Q: What is the target?

A: It is a bacterial protein with an Activator of Hsp90 ATPase homologue 1/2-like C-terminal domain, and the binder is a nanobody. All structures and binding effects here come from computation, not experiment.

Q: The target sequence is: MQNSIEIHALVASDTKKVWDYYTNPIHITKWNFADPSWHCPSAKVNLTKGGTYLARMEAKDGSFGFDFEAIFDEIKEFQFFSYTMTDQRKVTVTFLDNQSNTEVIVKFEPENENPIEMQKDGWQSILNNFKQYVETHS

The starting nanobody is: EVQLVESGGGQVETGGSLRLSCQASGSASNGFAMAWFRQRPGKEREFVATIINIGGIKTYGSSVKGRFTISRDNAKSTVYLQMNSLKPEDTAVYYCYAVKNGVESWGQGTQVTVSS

Predicted starting complex, target first:
């Protein structure tokens, strides 16, 4: 994956929980938004090669939103997975077991519509929500 | 604090084109989303188009899909709405919208009038 942006989070939890919370639609709907005025009302995940990742993101007042859609390319349980978004850009999510913590590394190909730092900040905000969610829920 | 300045409204004949601009000042240029809404005569404000800072995702209201295009200038805090194949039903006040950290901002609106 060339020309990718990399973001990180150190999550104070074991890798099996971190993997489950990242890939399970029940949990995805609780953290998968970048701004407090938005929410993720639904998600569907078929966690196999060629399976669909779908998450609906909307303004909380329902006035507008969008679907995040991707197809999984490769999955190595508890270690990493990759997927391709509808505009053909690839994302890889890696889970590194660091004893009592898990480092989550997300690498994604940038698009040409938004400045690089804006893209990085948006993706990092979602990953920060994920970290907070995992660390505050059993 | 976010200030949004719209421009490009005016009168055009059916089938014509207009390009709206919205310049965001301050930290709004780094916000989560920018969007266009419109309010047609006697109607509630409705969604037109949005561009999201994650992945460059663009979505459109069903009545404008295929005719309108939202875009952003990478070097500027400016979002555009290219409106092609305009119809009398597109006559409305068009509003720029931005959101960052839970704070929503609206522009003053710009009038678009499409004559028969």
């Amino acid at each position: 994956m060339q020309n990718s942006i990399e973001i990180h989070a150190l999550v104070a939890s074991d890798t099996k929980k971190v993997w489950d919370y990242y890939t399970n639609p029940i949990h995805i709907t609780k953290w998968n938004f970048a701004d407090p005025s938005w929410h993720c009302p639904s998600a569907k995940v078929n966690l196999t090669k060629g399976g669909t990742y779908l998450a609906r993101m909307e303004a909380k007042d329902g006035s507008f939103g969008f679907d995040f859609e991707a197809i999984f390319d490769e999955i190595k349980e508890f270690q990493f997975f990759s997927y391709t978004m509808t505009d053909q850009r690839k994302v890889t999510v890696t889970f590194l077991d660091n004893q009592s913590n898990t480092e989550v590394i997300v690498k994604f190909e940038p698009e040409n519509e938004n400045p690089i730092e804006m893209q990085k900040d948006g993706w990092q905000s979602i990953l920060n929500n994920f970290k907070q969610y995992v660390e505050t829920h059993s | 604090e976010v200030q949004l300045v719209e421009s490009g409204g005016g009168q055009v004949e059916t089938g014509g084109s207009l390009r709206l601009s919205c310049q965001a000042s301050g930290s709004a240029s780094n916000g989560f989303a920018m969007a266009w809404f419109r309010q047609r005569p006697g109607k509630e404000r409705e969604f037109v188009a949005t561009i999201i800072n994650i992945g460059g995702i663009k979505t459109y209201g069903s009545s404008v899909k295929g005719r309108f295009t939202i875009s952003r200038d990478n070097a500027k805090s400016t979002v555009y709405l290219q409106m092609n194949s305009l119809k009398p039903e597109d006559t409305a006040v068009y509003y720029c919208y931005a959101v960052k950290n839970g704070v929503e901002s609206w522009g003053q609106g710009t009038q678009v009038t499409v004559s028969s």

Numbering each chain sequentially, rather than by an antibody scheme, where is the site?

A: It spans the target's A34–W38 loop, the aromatics F64 and F66, and a loop and helix from E113 to I126. The nanobody's CDR2 reaches F66 and that helix, CDR1 and CDR3 meet D35, and framework residues F37 and F47 rest against F64.

Q: What do G56N and K58A do in CDR2?

A: The mutant is predicted to bind far more weakly and has no reliable pose. Originally, G56 makes a backbone hydrogen bond to the target's E111, and K58 forms a salt bridge with E113. Alanine cannot keep that bridge and asparagine may crowd the turn, but their effects cannot be separated.

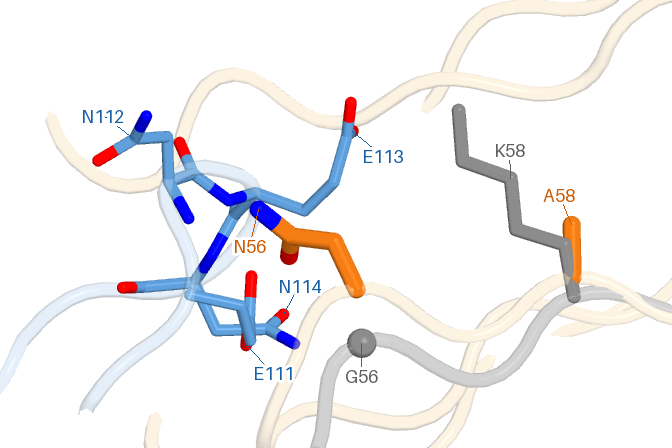
G56N and K58A laid onto the earlier pose near target E111 and E113, with old side chains gray, new ones orange and target residues blue. The close-ups each come from a single predicted structure, whose polar contacts are dashed; only those that persist from model to model count as bonds in the text.

Q: And G102H in CDR3?

A: It underperforms badly in silico. The backbone of G102 hydrogen-bonds to the target's D35, whereas the histidine mutant cannot be placed with confidence. A ring may be hard to fit so close to that loop.

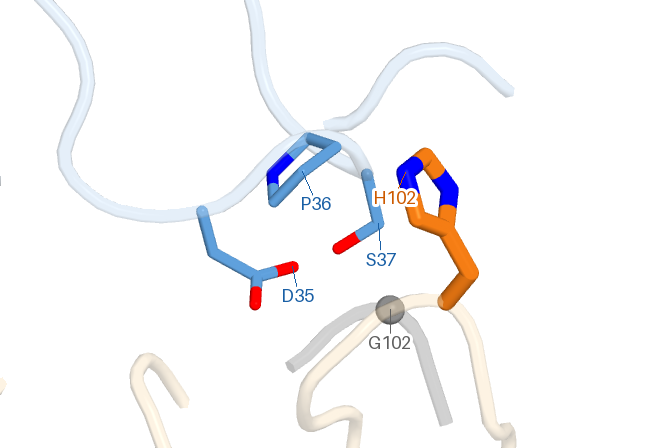
G102H beside target D35, P36 and S37.

Q: What about G31D with G55M?

A: The modelled interface deteriorates sharply, leaving no dependable pose. G31 in CDR1 only grazes the target's M118, and G55 in CDR2 bonds through its backbone to R89. Either the added charge or the added bulk could be responsible.

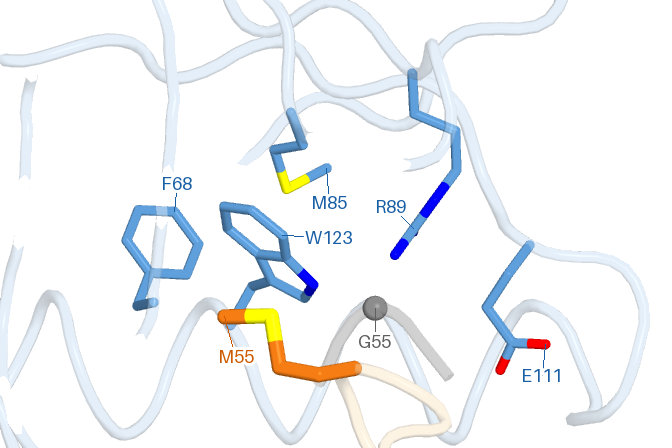
G55M near target M85, R89 and W123.

Q: How does N30Y fare?

A: It is predicted to bind more tightly and becomes the baseline. In CDR1, N30 hardly reaches the target's M118, while tyrosine lies against it. An aromatic face plausibly suits methionine's greasy side chain better than a short amide does.

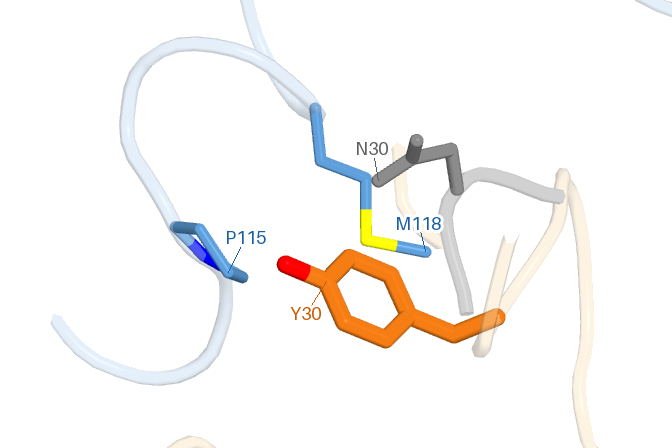
N30Y near target P115 and M118.

Q: What happens with Y30G and G56A?

A: This mutant falls far below the baseline in silico, with no settled pose. Y30G removes the ring covering the target's M118, and G56A adds a methyl where the backbone bonds to E111. Glycine allows backbone angles that alanine disfavors, but either mutation could explain the loss.

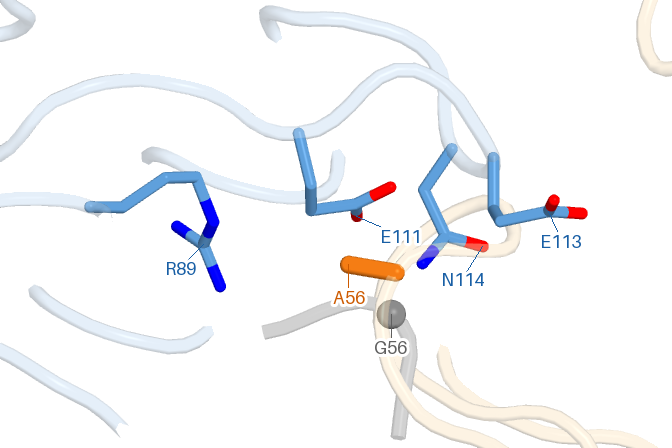
G56A laid onto the earlier pose near target R89, E111 and E113.

Q: And A33I with G55P?

A: Binding is predicted to be weaker. In CDR1, A33 only brushes the target's F64, whereas isoleucine meets W38 and F66. Proline keeps the backbone bond to R89 and adds M85 and W123. However, the pose shifts, and the binder's T50 leaves F64 while I52 leaves W38. The new hydrophobic contacts seem to come at the expense of existing ones.

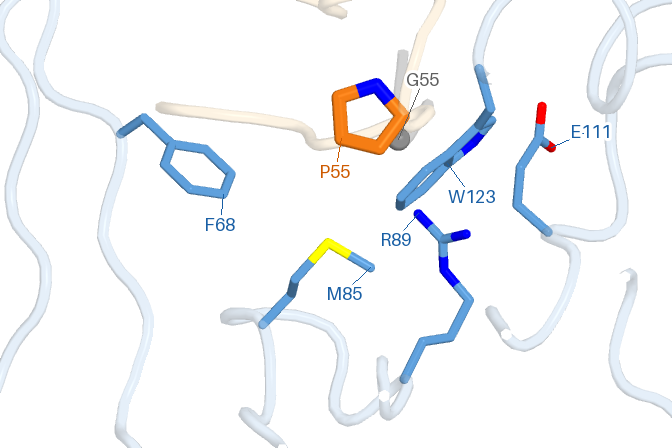
G55P near target M85, R89 and W123.

Q: What does G31A do?

A: Predicted binding is essentially unchanged, so the baseline stays. Glycine's faint touch on the target's M118 gives way to no steady contact. The binder's F37 also loses S63 and I54 loses M57, apparently at little cost.

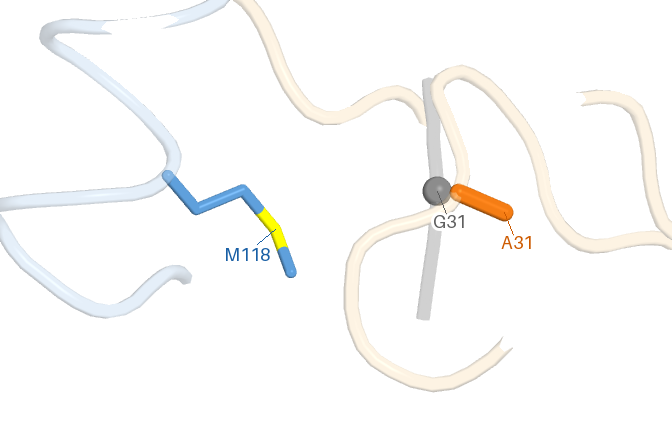
G31A near target M118.

Q: How about A35D with G102R?

A: The pair underperforms heavily in silico, and no trustworthy pose emerges. The binder's A35 in CDR1 sits against the target's F64, an unpromising place for a carboxylate. Arginine could in principle pair with the target's D35, but may not fit where G102 makes its backbone bond. Neither explanation is isolated.

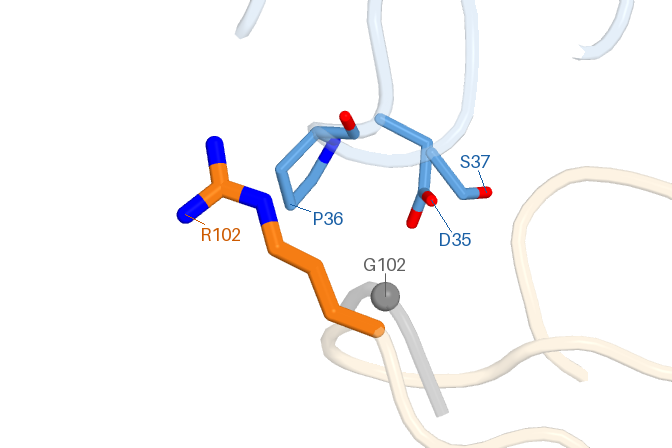
G102R laid onto the earlier pose beside target D35, P36 and S37.

Q: What comes of T50R and N53G?

A: Predicted binding is much weaker, and the pose is uncertain. In CDR2, T50 contacts the target's F64 and N53 contacts M118. Arginine may be too long and charged for the cluster around F64, while glycine gives up a side chain and may loosen the loop.

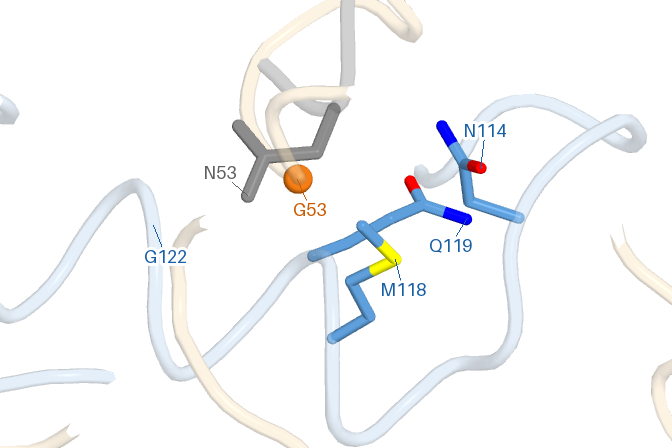
N53G near target N114, M118 and Q119.

Q: And F32L in CDR1?

A: The modelled interface deteriorates greatly. F32 lies against the target's A34, D35 and W38, and leucine keeps D35 and W38 but misses A34. The binder's I54 also loses M57 and F66. Hydrophobicity alone seems insufficient here, and the flat ring may help seat CDR2 as well.

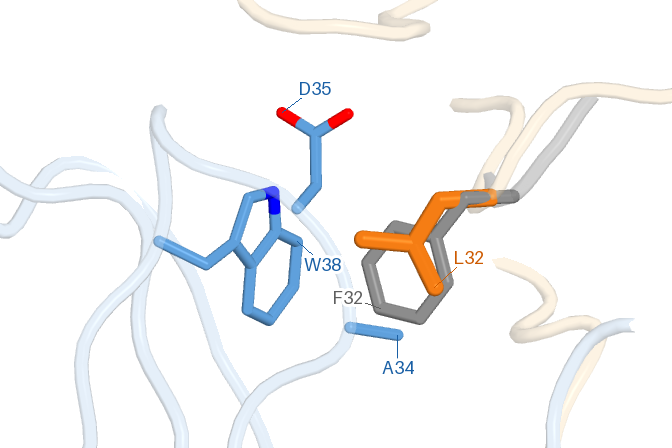
F32L against target A34, D35 and W38.

Q: What about N53S with I57T?

A: Together they outperform the baseline in silico and are carried forward. Serine keeps asparagine's contact with the target's M118, while residue 57 moves from F66 to E111, a reasonable neighbor for polar threonine. Framework R72 gains a backbone bond to E113, though G56 loses its bond to E111 and I54 loses M57. Smaller side chains may let CDR2 settle better, but neither earns the credit alone.

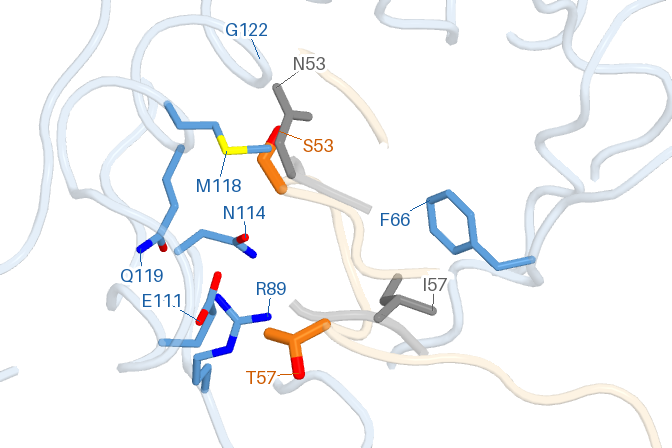
N53S and I57T near target F66, E111 and M118.

Q: How do G55N and Y97N fare?

A: The mutant is predicted to bind much more weakly. N55 retains the backbone bond to the target's R89 and reaches F66, but in CDR3 the contact of Y97 with F64 disappears. CDR2 gains backbone bonds to N114, W123 and E111, while I54 loses F66 and R72 loses its bond to E113. Uncovering F64 is a plausible cause, though G55N may contribute.

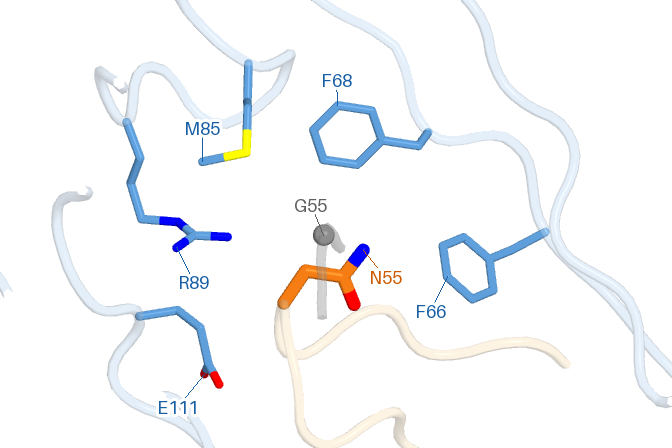
G55N near target F66, R89 and E111.

Q: And Y30W with Y97H?

A: The modelled interface holds about level, and the baseline stays. Tryptophan still covers the target's M118 and histidine still meets F64, while the binder's A35 picks up F64 and S53 picks up Q119. Both positions appear to accept another ring, unless opposing effects cancel.

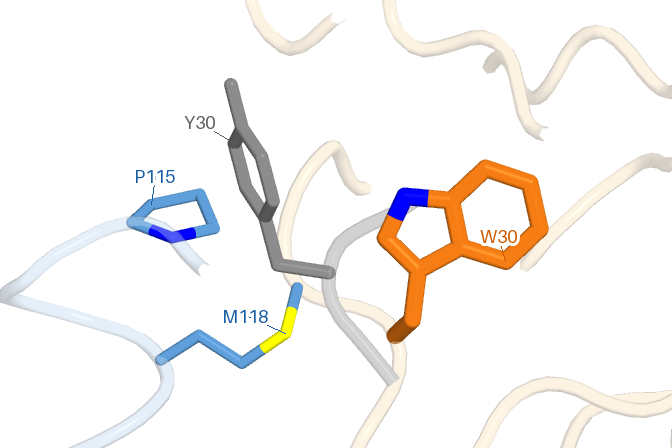
Y30W near target P115 and M118.

Q: What does G102H do on the present baseline?

A: It underperforms in silico, though less severely than before. Histidine keeps the backbone bond to the target's D35, adds another hydrogen bond to it and touches P36. The binder's A35 gains F64, but N101 loses its own backbone bond to D35 and R72 loses packing with E113. The ring may disturb its neighbor's hold on the loop.

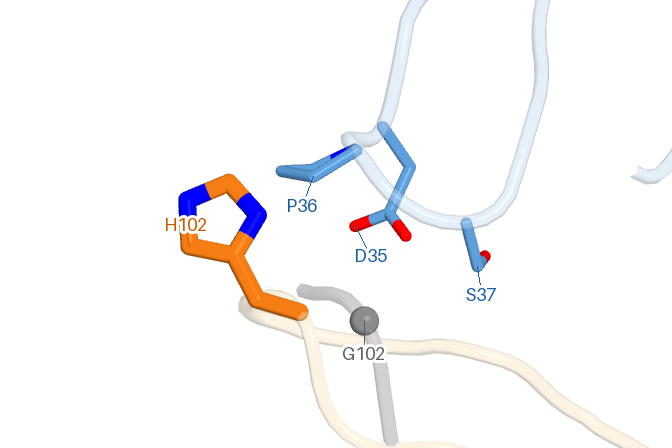
G102H beside target D35, P36 and S37.

Q: What about I54V in CDR2?

A: The modelled interface improves, making this the new baseline. Isoleucine contacts the target's A34, F66, G122, W123 and I126, and valine keeps all but F66. The contacts alone do not explain the gain, although a shorter branched side chain may fit more comfortably against the helix.

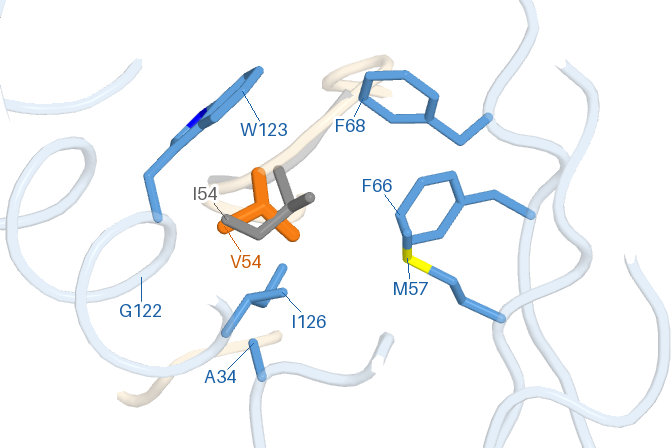
I54V among target A34, F66, G122, W123 and I126.

Q: And G102V?

A: Predicted binding becomes far weaker. Valine preserves the backbone bond to the target's D35 and adds contact with P36 and S37, while the binder's T57 switches from E111 to F66. No obvious loss accounts for this. As with histidine, the inference is that this spot needs glycine's small size or flexibility.

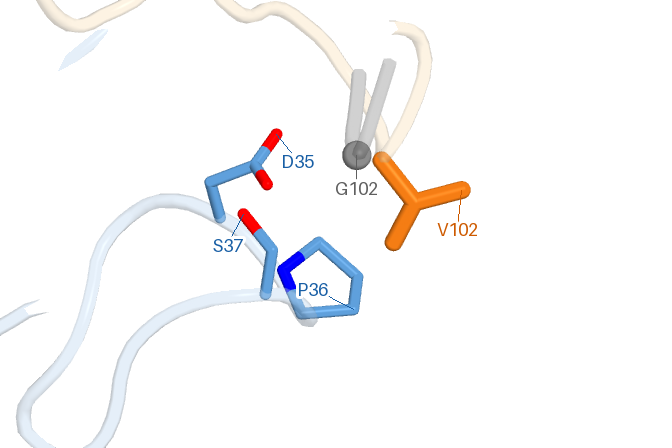
G102V beside target D35, P36 and S37.

Q: What happens with G31A and T50P?

A: The mutant is predicted to bind more tightly and is kept. Alanine, like glycine, only skims the target's M118. Proline takes over threonine's contact with F64, and I52 now reaches F64 too, while I51 and K58 lose packing with E113 and T57 leaves E111. A nonpolar ring plausibly suits F64. G31A alone was neutral on an earlier baseline, which points toward T50P without proving it.

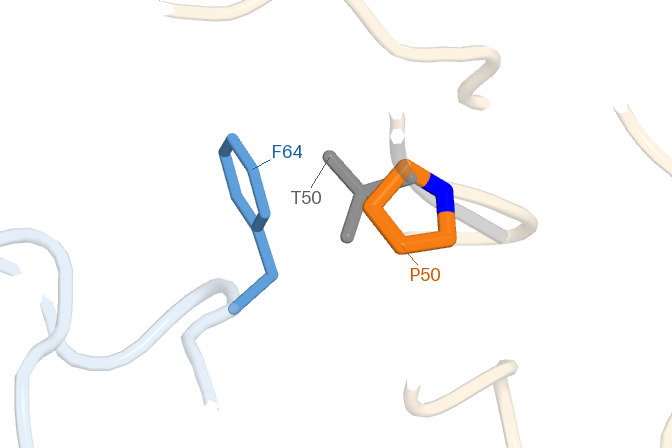
T50P against target F64.

Q: Which design is best overall?

A: That mutant is, and it far outperforms the start in silico, with a confidently predicted interface. It carries N30Y, G31A, T50P, N53S, I54V and I57T.

Its sequence is: EVQLVESGGGQVETGGSLRLSCQASGSASYAFAMAWFRQRPGKEREFVAPIISVGGTKTYGSSVKGRFTISRDNAKSTVYLQMNSLKPEDTAVYYCYAVKNGVESWGQGTQVTVSS

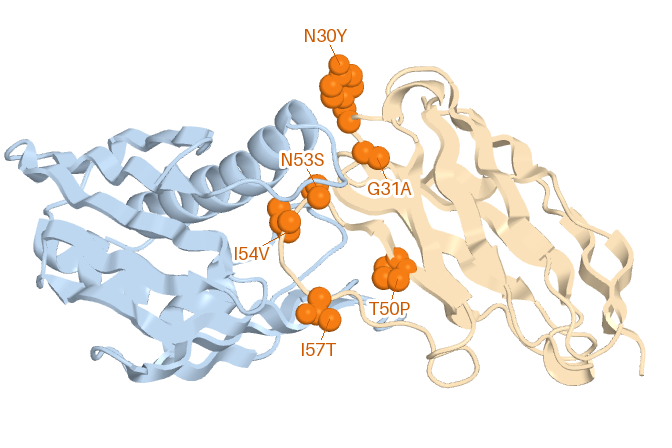
The final complex, with the target pale blue, the binder pale orange and side chains that differ from the start as orange spheres.

Q: What does this target want from a binder?

A: The predictions favor a nonpolar cradle for the target's F64, built from the binder's A33, A35, F37, F47, P50, I52 and a ring at 97. They favor phenylalanine at 32 against the target's A34–W38 loop, valine at 54 against the helix, and an aromatic at 30 near M118. Small polar residues at 53 and 57 do well as a pair.

Polar contacts complete the modelled interface: the binder's K58 forms a salt bridge with E113, R72 and N74 hydrogen-bond to N114 and E113, and the backbones of N101 and G102 hold D35.

The clearest things to avoid are replacing G102 and trading F32 for leucine. Mutants that replace G55 or G56, or put a charge beside F64, also fare poorly in silico, though always alongside another mutation. Throughout, the predictions appear to reward a close fit more than extra contacts.